Researcher: The target is UPF0235 protein VR73_04485, from Gammaproteobacteria: MYRASDTQTVSFVATDRGNLLLHCHIQPKASRDAIVGIHDGRLKVQVASPPLDGKANEQLIRFLAKTLGVAKSRVTLVRGHSSRFKTLLIDGLDRLPDDFPCQP

The starting nanobody, numbered sequentially along its chain, is: QVQLQESGGGLVQPGGSLRLSCAASGFTISSASNRWYRQAPGEEREFVAFISSGGGSTNYADSVKGRFTISRDNGKNTLYLQMNSLKPEDTAVYFCVALERRGSDSWGQGTQVTVSS

The predicted pose of the binder on its target:
Amino acid sequence: MYRASDTQTVSFVATDRGNLLLHCHIQPKASRDAIVGIHDGRLKVQVASPPLDGKANEQLIRFLAKTLGVAKSRVTLVRGHSSRFKTLLIDGLDRLPDDFPCQP
Amino acid sequence: QVQLQESGGGLVQPGGSLRLSCAASGFTISSASNRWYRQAPGEEREFVAFISSGGGSTNYADSVKGRFTISRDNGKNTLYLQMNSLKPEDTAVYFCVALERRGSDSWGQGTQVTVSS
């Protein structure tokens, strides 16, 4: 264990006044889209897409919107456009659904 | 019915500043979350800035953080983007976007910003 009391690395999700920020680590070239756990304070997400940029980002947004039960337009990639480490803003959701695959 | 109209774009030298405006009609700007996106010719649309419906939360792309500020004037029903320390790579058409709680996003037609010596 490291930093269990350290707020910057404990949770992949942060609340932001009626919005959520999801801090993700993206695995491309997977056989399917899936949330596969938490690793180093980031939600590990597999995406069934060859490239990281462009099409992979669109696939990630669609997958997360579906998983969260929100319209795709509510999900915005705000950081990490060209990086495996991405931050997504979920507009209009102030906590994860109870059936979300991982909980902080 | 719902319309967003951007203004304030233009030609500016590197290091200069511009303030973009986005006037909303047909709805109340503060009842929606608002975003700025930009797009250079032949490139994908890029996120720039976000402000929540209540105004308590903002987010910025890494490329503009510290240089750009998103804000609203609810009395004028207008969204703003203050752009400082402009660089040639900021050259693009800038779009304001409003996302009403129950609807799809609404987009303005865009305003051109050109940063060139």

Modeller: All structures and outcomes here come from computation, not from experiment.

Researcher: Rate the binder replacements S to V at position 57 and E to R at position 100.

Modeller: Very harmful, the predictions say. S57 in CDR2 hydrogen-bonds to target D16, which valine's side chain cannot do. E100 in CDR3 bonds to target R74 through its backbone, and arginine there might repel R74. The variant has no reliable pose, so either could be responsible.

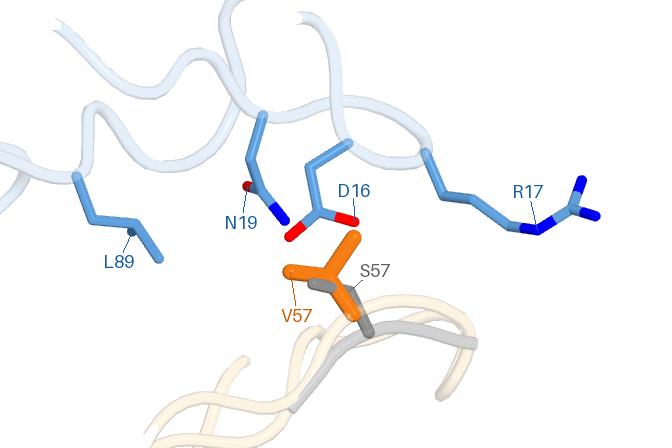
S to V at position 57, overlaid on the earlier pose near target D16 and N19, with the old side chain gray, the new orange and target residues blue. Only one of the repeated predictions is pictured each time, with dashes for its possible hydrogen bonds; only those that persist from model to model count as bonds in the text.

Researcher: Does the variant with S to R at position 33 and R to D at position 101 lose affinity?

Modeller: Yes, much predicted affinity is lost. S33 in CDR1 hydrogen-bonds to target D91, and the backbone of R101 in CDR3 to target R74. Both new charges look complementary, yet no convincing complex forms. Arginine may be too long for position 33.

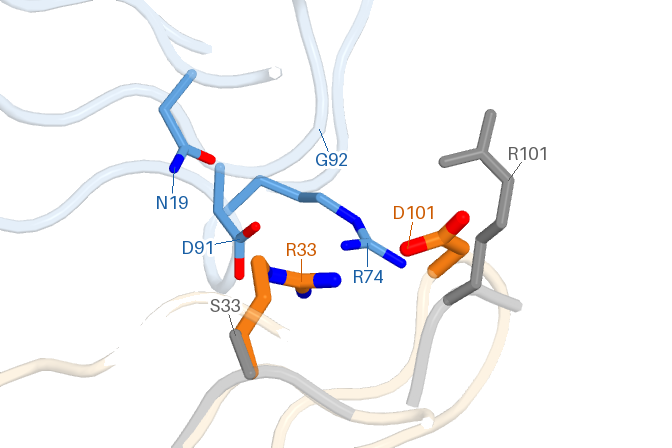
S to R at position 33 and R to D at position 101, overlaid on the earlier pose near target R74 and D91.

Researcher: True or false: with R to K at position 35 and G to D at position 103, the binder no longer binds as well as the incumbent.

Modeller: False; it is predicted to bind better, and both replacements carry forward. In CDR1, lysine keeps arginine's hydrogen bond to target T76 but gives up its salt bridge with D91. In CDR3, D103 rests against target A71, where glycine had no lasting contact. That may offset the lost bridge, though the two effects cannot be separated.

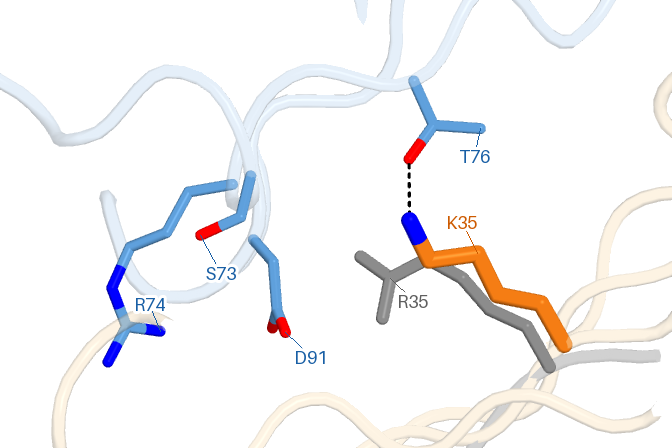
R to K at position 35, with target T76 and D91.

Researcher: If we make S to K at position 57 and R to W at position 101, do we lose affinity?

Modeller: Yes, predicted affinity falls sharply, and the pose becomes uncertain. Binder R101 only grazes target R74, while S57 bonds to D16. Lysine could pair with that aspartate in principle, but both new residues may be too bulky.

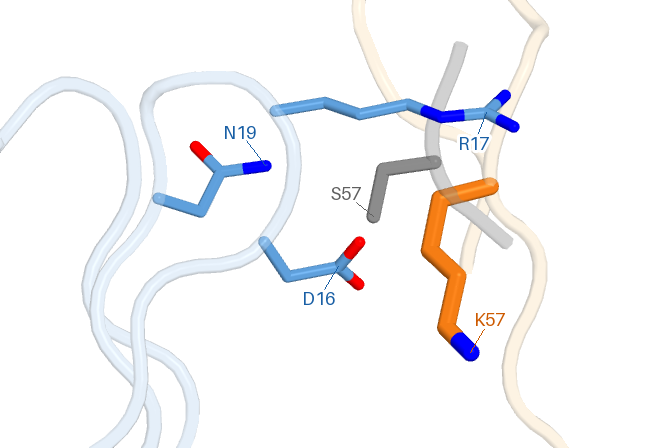
S to K at position 57, with target D16, R17 and N19.

Researcher: In which direction do N to R at position 59 and D to F at position 105 push binding?

Modeller: Far downward in the model, with no dependable pose. N59 in CDR2 lies against target V78 and L89, a hydrophobic strand surface that may not accept a long, charged arginine. D105 in CDR3 merely brushes target S73, but phenylalanine could still disturb the binder's loop.

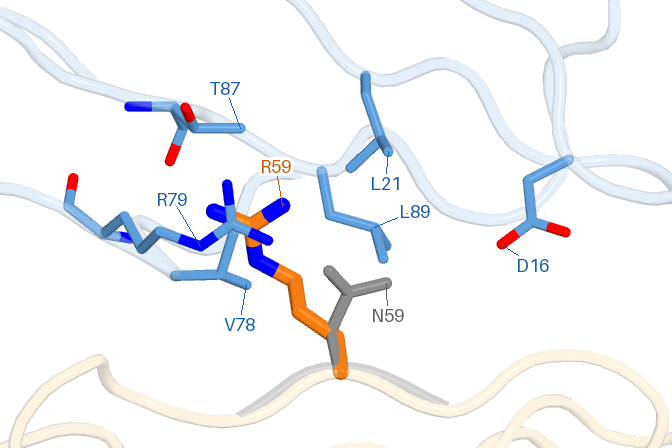
N to R at position 59, overlaid on the earlier pose near target V78, R79 and L89.

Researcher: Rate S to K at position 57 together with D to H at position 105.

Modeller: Strongly harmful, by prediction. The binder loses the hydroxyl that bonds to target D16 and the acid that skims S73, and finds no credible pose. Lysine is common to this design and an earlier setback, which makes it the likelier cause.

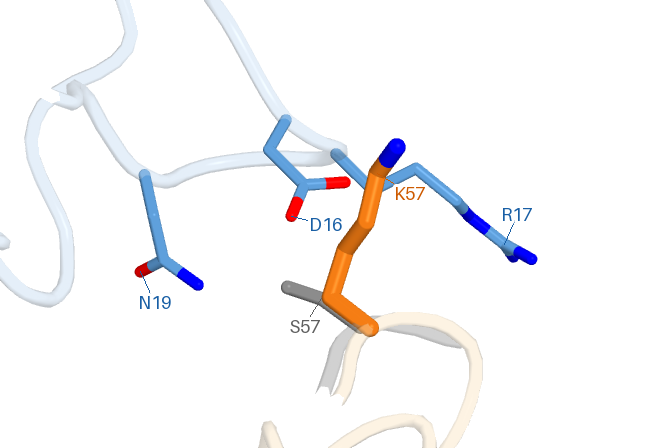
S to K at position 57, overlaid on the earlier pose beside target D16 and N19.

Researcher: Does S to K at position 57 lose affinity on its own?

Modeller: Yes, the computed loss is large, again without a trustworthy pose. Lysine alone is enough, so its earlier partners cannot be judged. Target D16 seems to favor serine's short hydrogen bond over an opposite charge on a long chain.

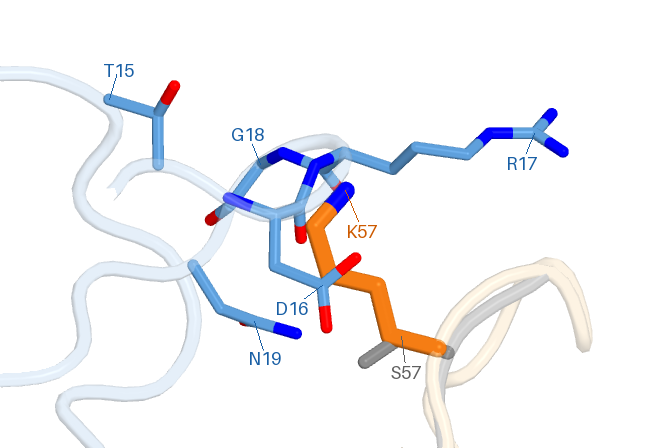
S to K at position 57, overlaid on the earlier pose beside target residues T15 to N19.

Researcher: True or false: with F to V at position 50 and G to N at position 54, the binder no longer matches the incumbent.

Modeller: False; predicted binding improves, and this becomes the incumbent. Both sit in CDR2. F50 lay against target L89 and D91, whereas the smaller valine meets T76 and L89. Glycine had no stable contact, but N54 hydrogen-bonds to target N19 and the backbone of R17.

Binder S52 also gains a bond to N19, and the S53 backbone one to D91, while S33 trades its D91 bond for packing. Removing the ring may let CDR2 settle closer as the new amide anchors it, but neither replacement earns sole credit.

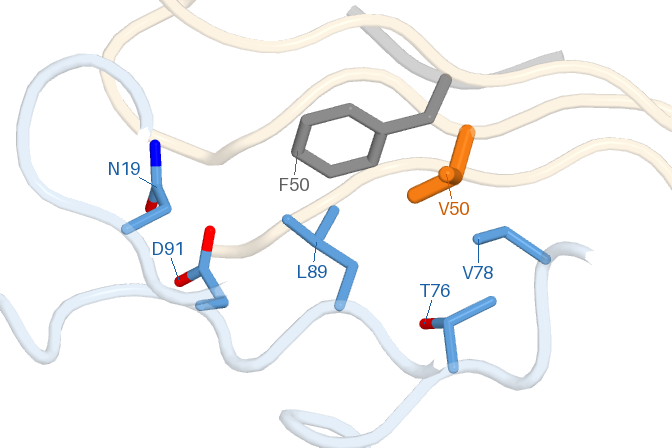
F to V at position 50, with target T76, L89 and D91.

Researcher: If we make V to G at position 50 and D to P at position 103, do we lose affinity?

Modeller: Yes, modelled affinity drops steeply, with no settled pose. Glycine removes the side chain covering target T76 and L89, probably leaving a gap. Binder D103 only brushes target K72 by now, but proline could bend CDR3 unfavorably.

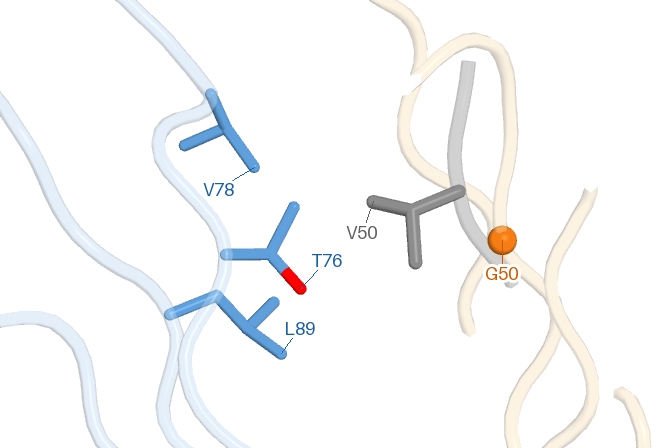
V to G at position 50, with target T76, V78 and L89.

Researcher: In which direction does R to K at position 101 push binding?

Modeller: Nowhere; predicted binding stays about the same, and the incumbent stands. Arginine grazes target S73, and lysine makes no persistent contact. Binder S57 picks up packing against target D16 and N19 without clear benefit. This peripheral position apparently accepts either basic residue.

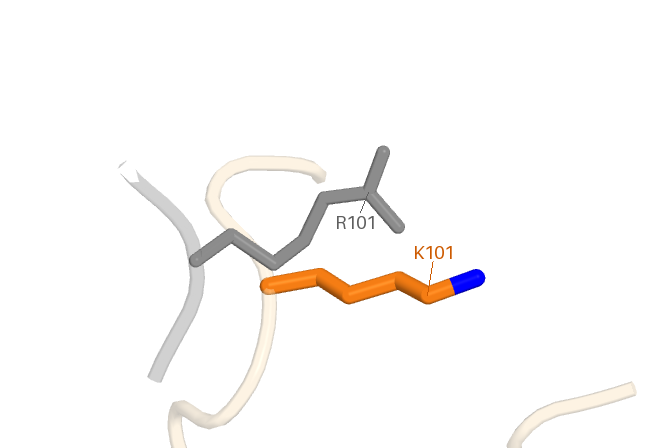
R to K at position 101, with no target residue close enough to draw.

Researcher: Rate S to Y at position 52 with N to L at position 54.

Modeller: Very harmful, most likely, as no reliable complex is predicted. Binder S52 and N54 both hydrogen-bond to target N19, and N54 also reaches the R17 backbone. Leucine's side chain cannot make such bonds, and tyrosine probably puts its hydroxyl too far out.

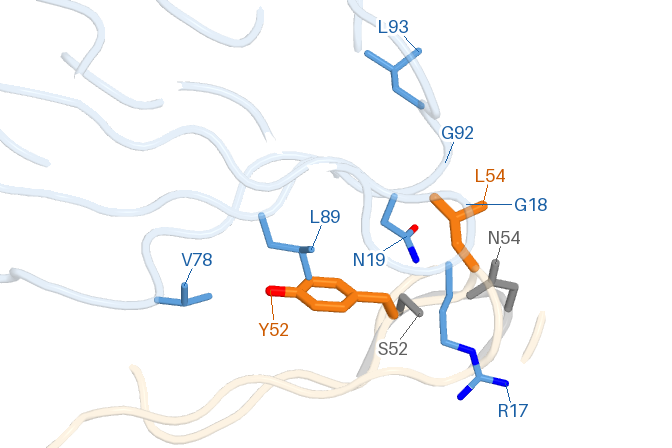
S to Y at position 52 and N to L at position 54, overlaid on the earlier pose near target R17 and N19.

Researcher: Does the variant with S to A at position 57 and E to D at position 100 lose affinity?

Modeller: Yes, predicted affinity is lost, though the pose survives. Alanine touches target N19 but cannot bond to D16, and the shorter D100 loses glutamate's faint contact with target S73. I suspect the missing hydroxyl, with alanine's small size limiting the damage.

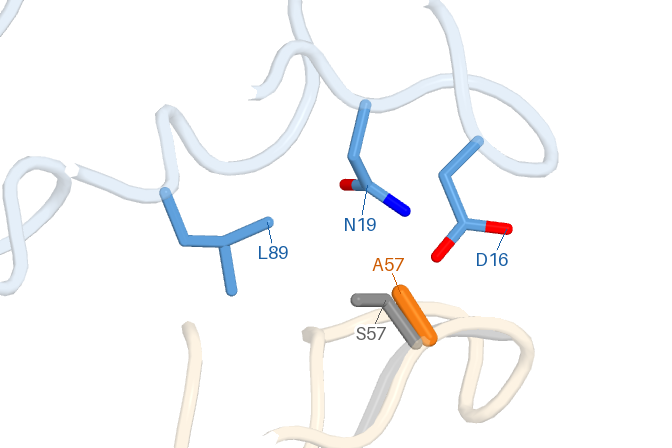
S to A at position 57, with target D16, N19 and L89.

Researcher: True or false: with K to R at position 35 and S to E at position 57, the binder no longer binds as well as the incumbent.

Modeller: True, it is expected to bind far less well, with no clear pose. Binder K35 bonds to target T76 and the S73 backbone, and packs against T76. Arginine was compatible with the starting pose, so glutamate is more suspect: it replaces serine's bond to D16 with a like charge.

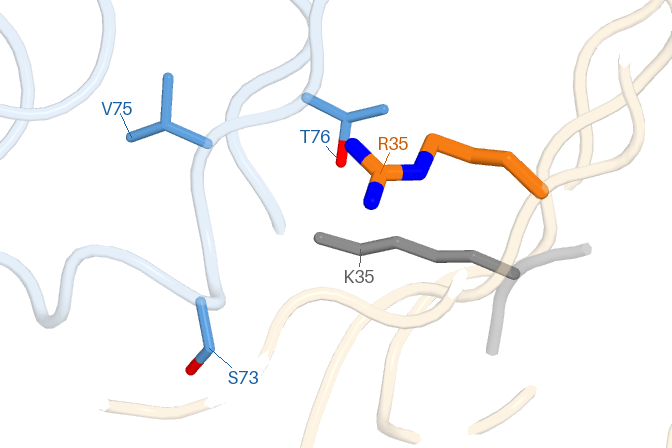
K to R at position 35, with target S73, V75 and T76.

Researcher: If we make S to Q at position 33 and N to S at position 54, do we lose affinity?

Modeller: Yes, computed affinity falls. Glutamine keeps serine's packing against target D91, adds contact with R74 and bonds to T76. But S54 loses asparagine's bonds to R17 and N19, binder S52 lets go of N19, and V50 leaves T76. The CDR2 losses seem to outweigh the new contacts.

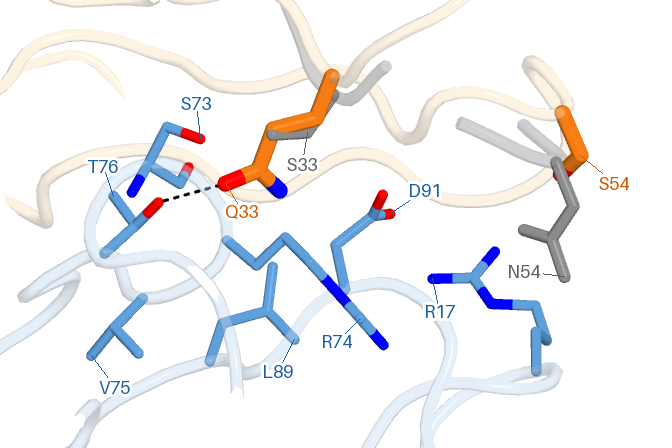
S to Q at position 33 and N to S at position 54, with target R17, R74, T76 and D91.

Researcher: In which direction do S to N at position 52 and N to L at position 54 push binding?

Modeller: Steeply downward, with no convincing predicted pose. Asparagine could in principle inherit serine's bond to target N19, but leucine again removes the amide that holds N19 and the R17 backbone. That points toward leucine, though position 52 changes in both designs containing it.

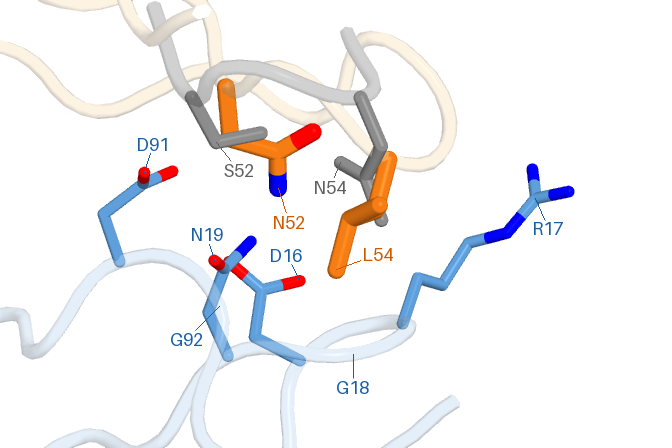
S to N at position 52 and N to L at position 54, with target R17, N19 and D91.

Researcher: Rate L to A at position 99.

Modeller: Beneficial, the model suggests, and it is kept. In the incumbent, this CDR3 leucine has no regular target contact, and alanine only brushes target S73. Meanwhile, the binder's R102 backbone gains a bond to S73, and S57 packs against target N19. Trimming unused bulk may help CDR3 settle against the target's helix.

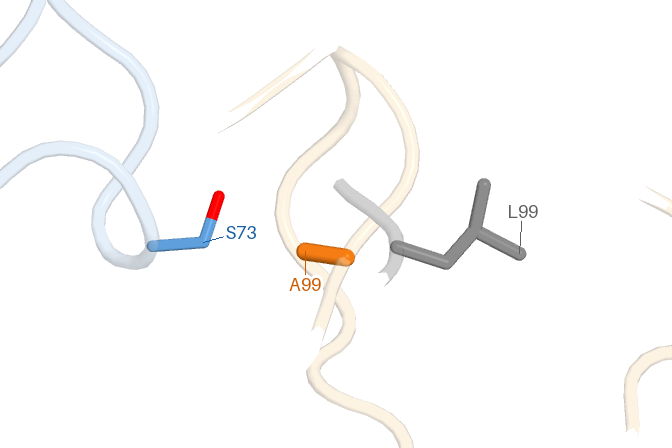
L to A at position 99, with target S73.

Researcher: Which design is best overall?

Modeller: This one, carrying K35, V50, N54, A99 and D103, is predicted to bind far better than the start: QVQLQESGGGLVQPGGSLRLSCAASGFTISSASNKWYRQAPGEEREFVAVISSNGGSTNYADSVKGRFTISRDNGKNTLYLQMNSLKPEDTAVYFCVAAERRDSDSWGQGTQVTVSS

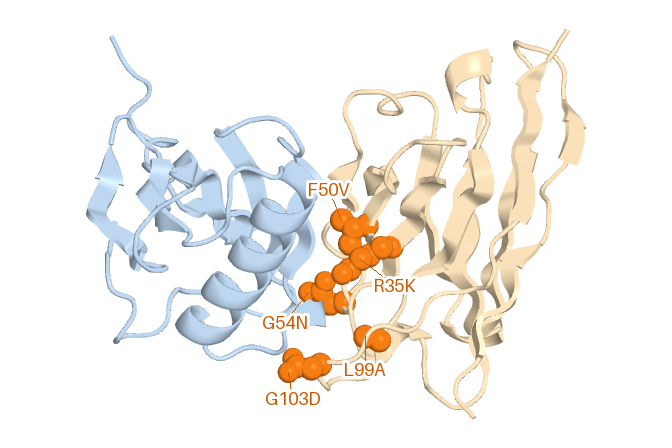
The final complex, target pale blue and binder pale orange, with side chains that differ from the start as orange spheres.

Researcher: What does this target want from a binder?

Modeller: The predictions favor compact polar side chains in CDR2: S57 for target D16, S52 and N54 for N19 and the R17 backbone, and S53 for D91, which S33 also touches. Target T76, V78 and L89 suit packing from V50, N59 and framework F47, with K35 bonding to T76 and framework D62 forming a salt bridge with R79. In CDR3, they favor a small residue at 99, with R102, D103 and D105 meeting target K72 and S73.

They argue against lysine at 57 most directly. On evidence from paired replacements, they also disfavor other departures from S57, losing the amide at 54, adding bulk at 52 or 59, and stripping position 50 to glycine.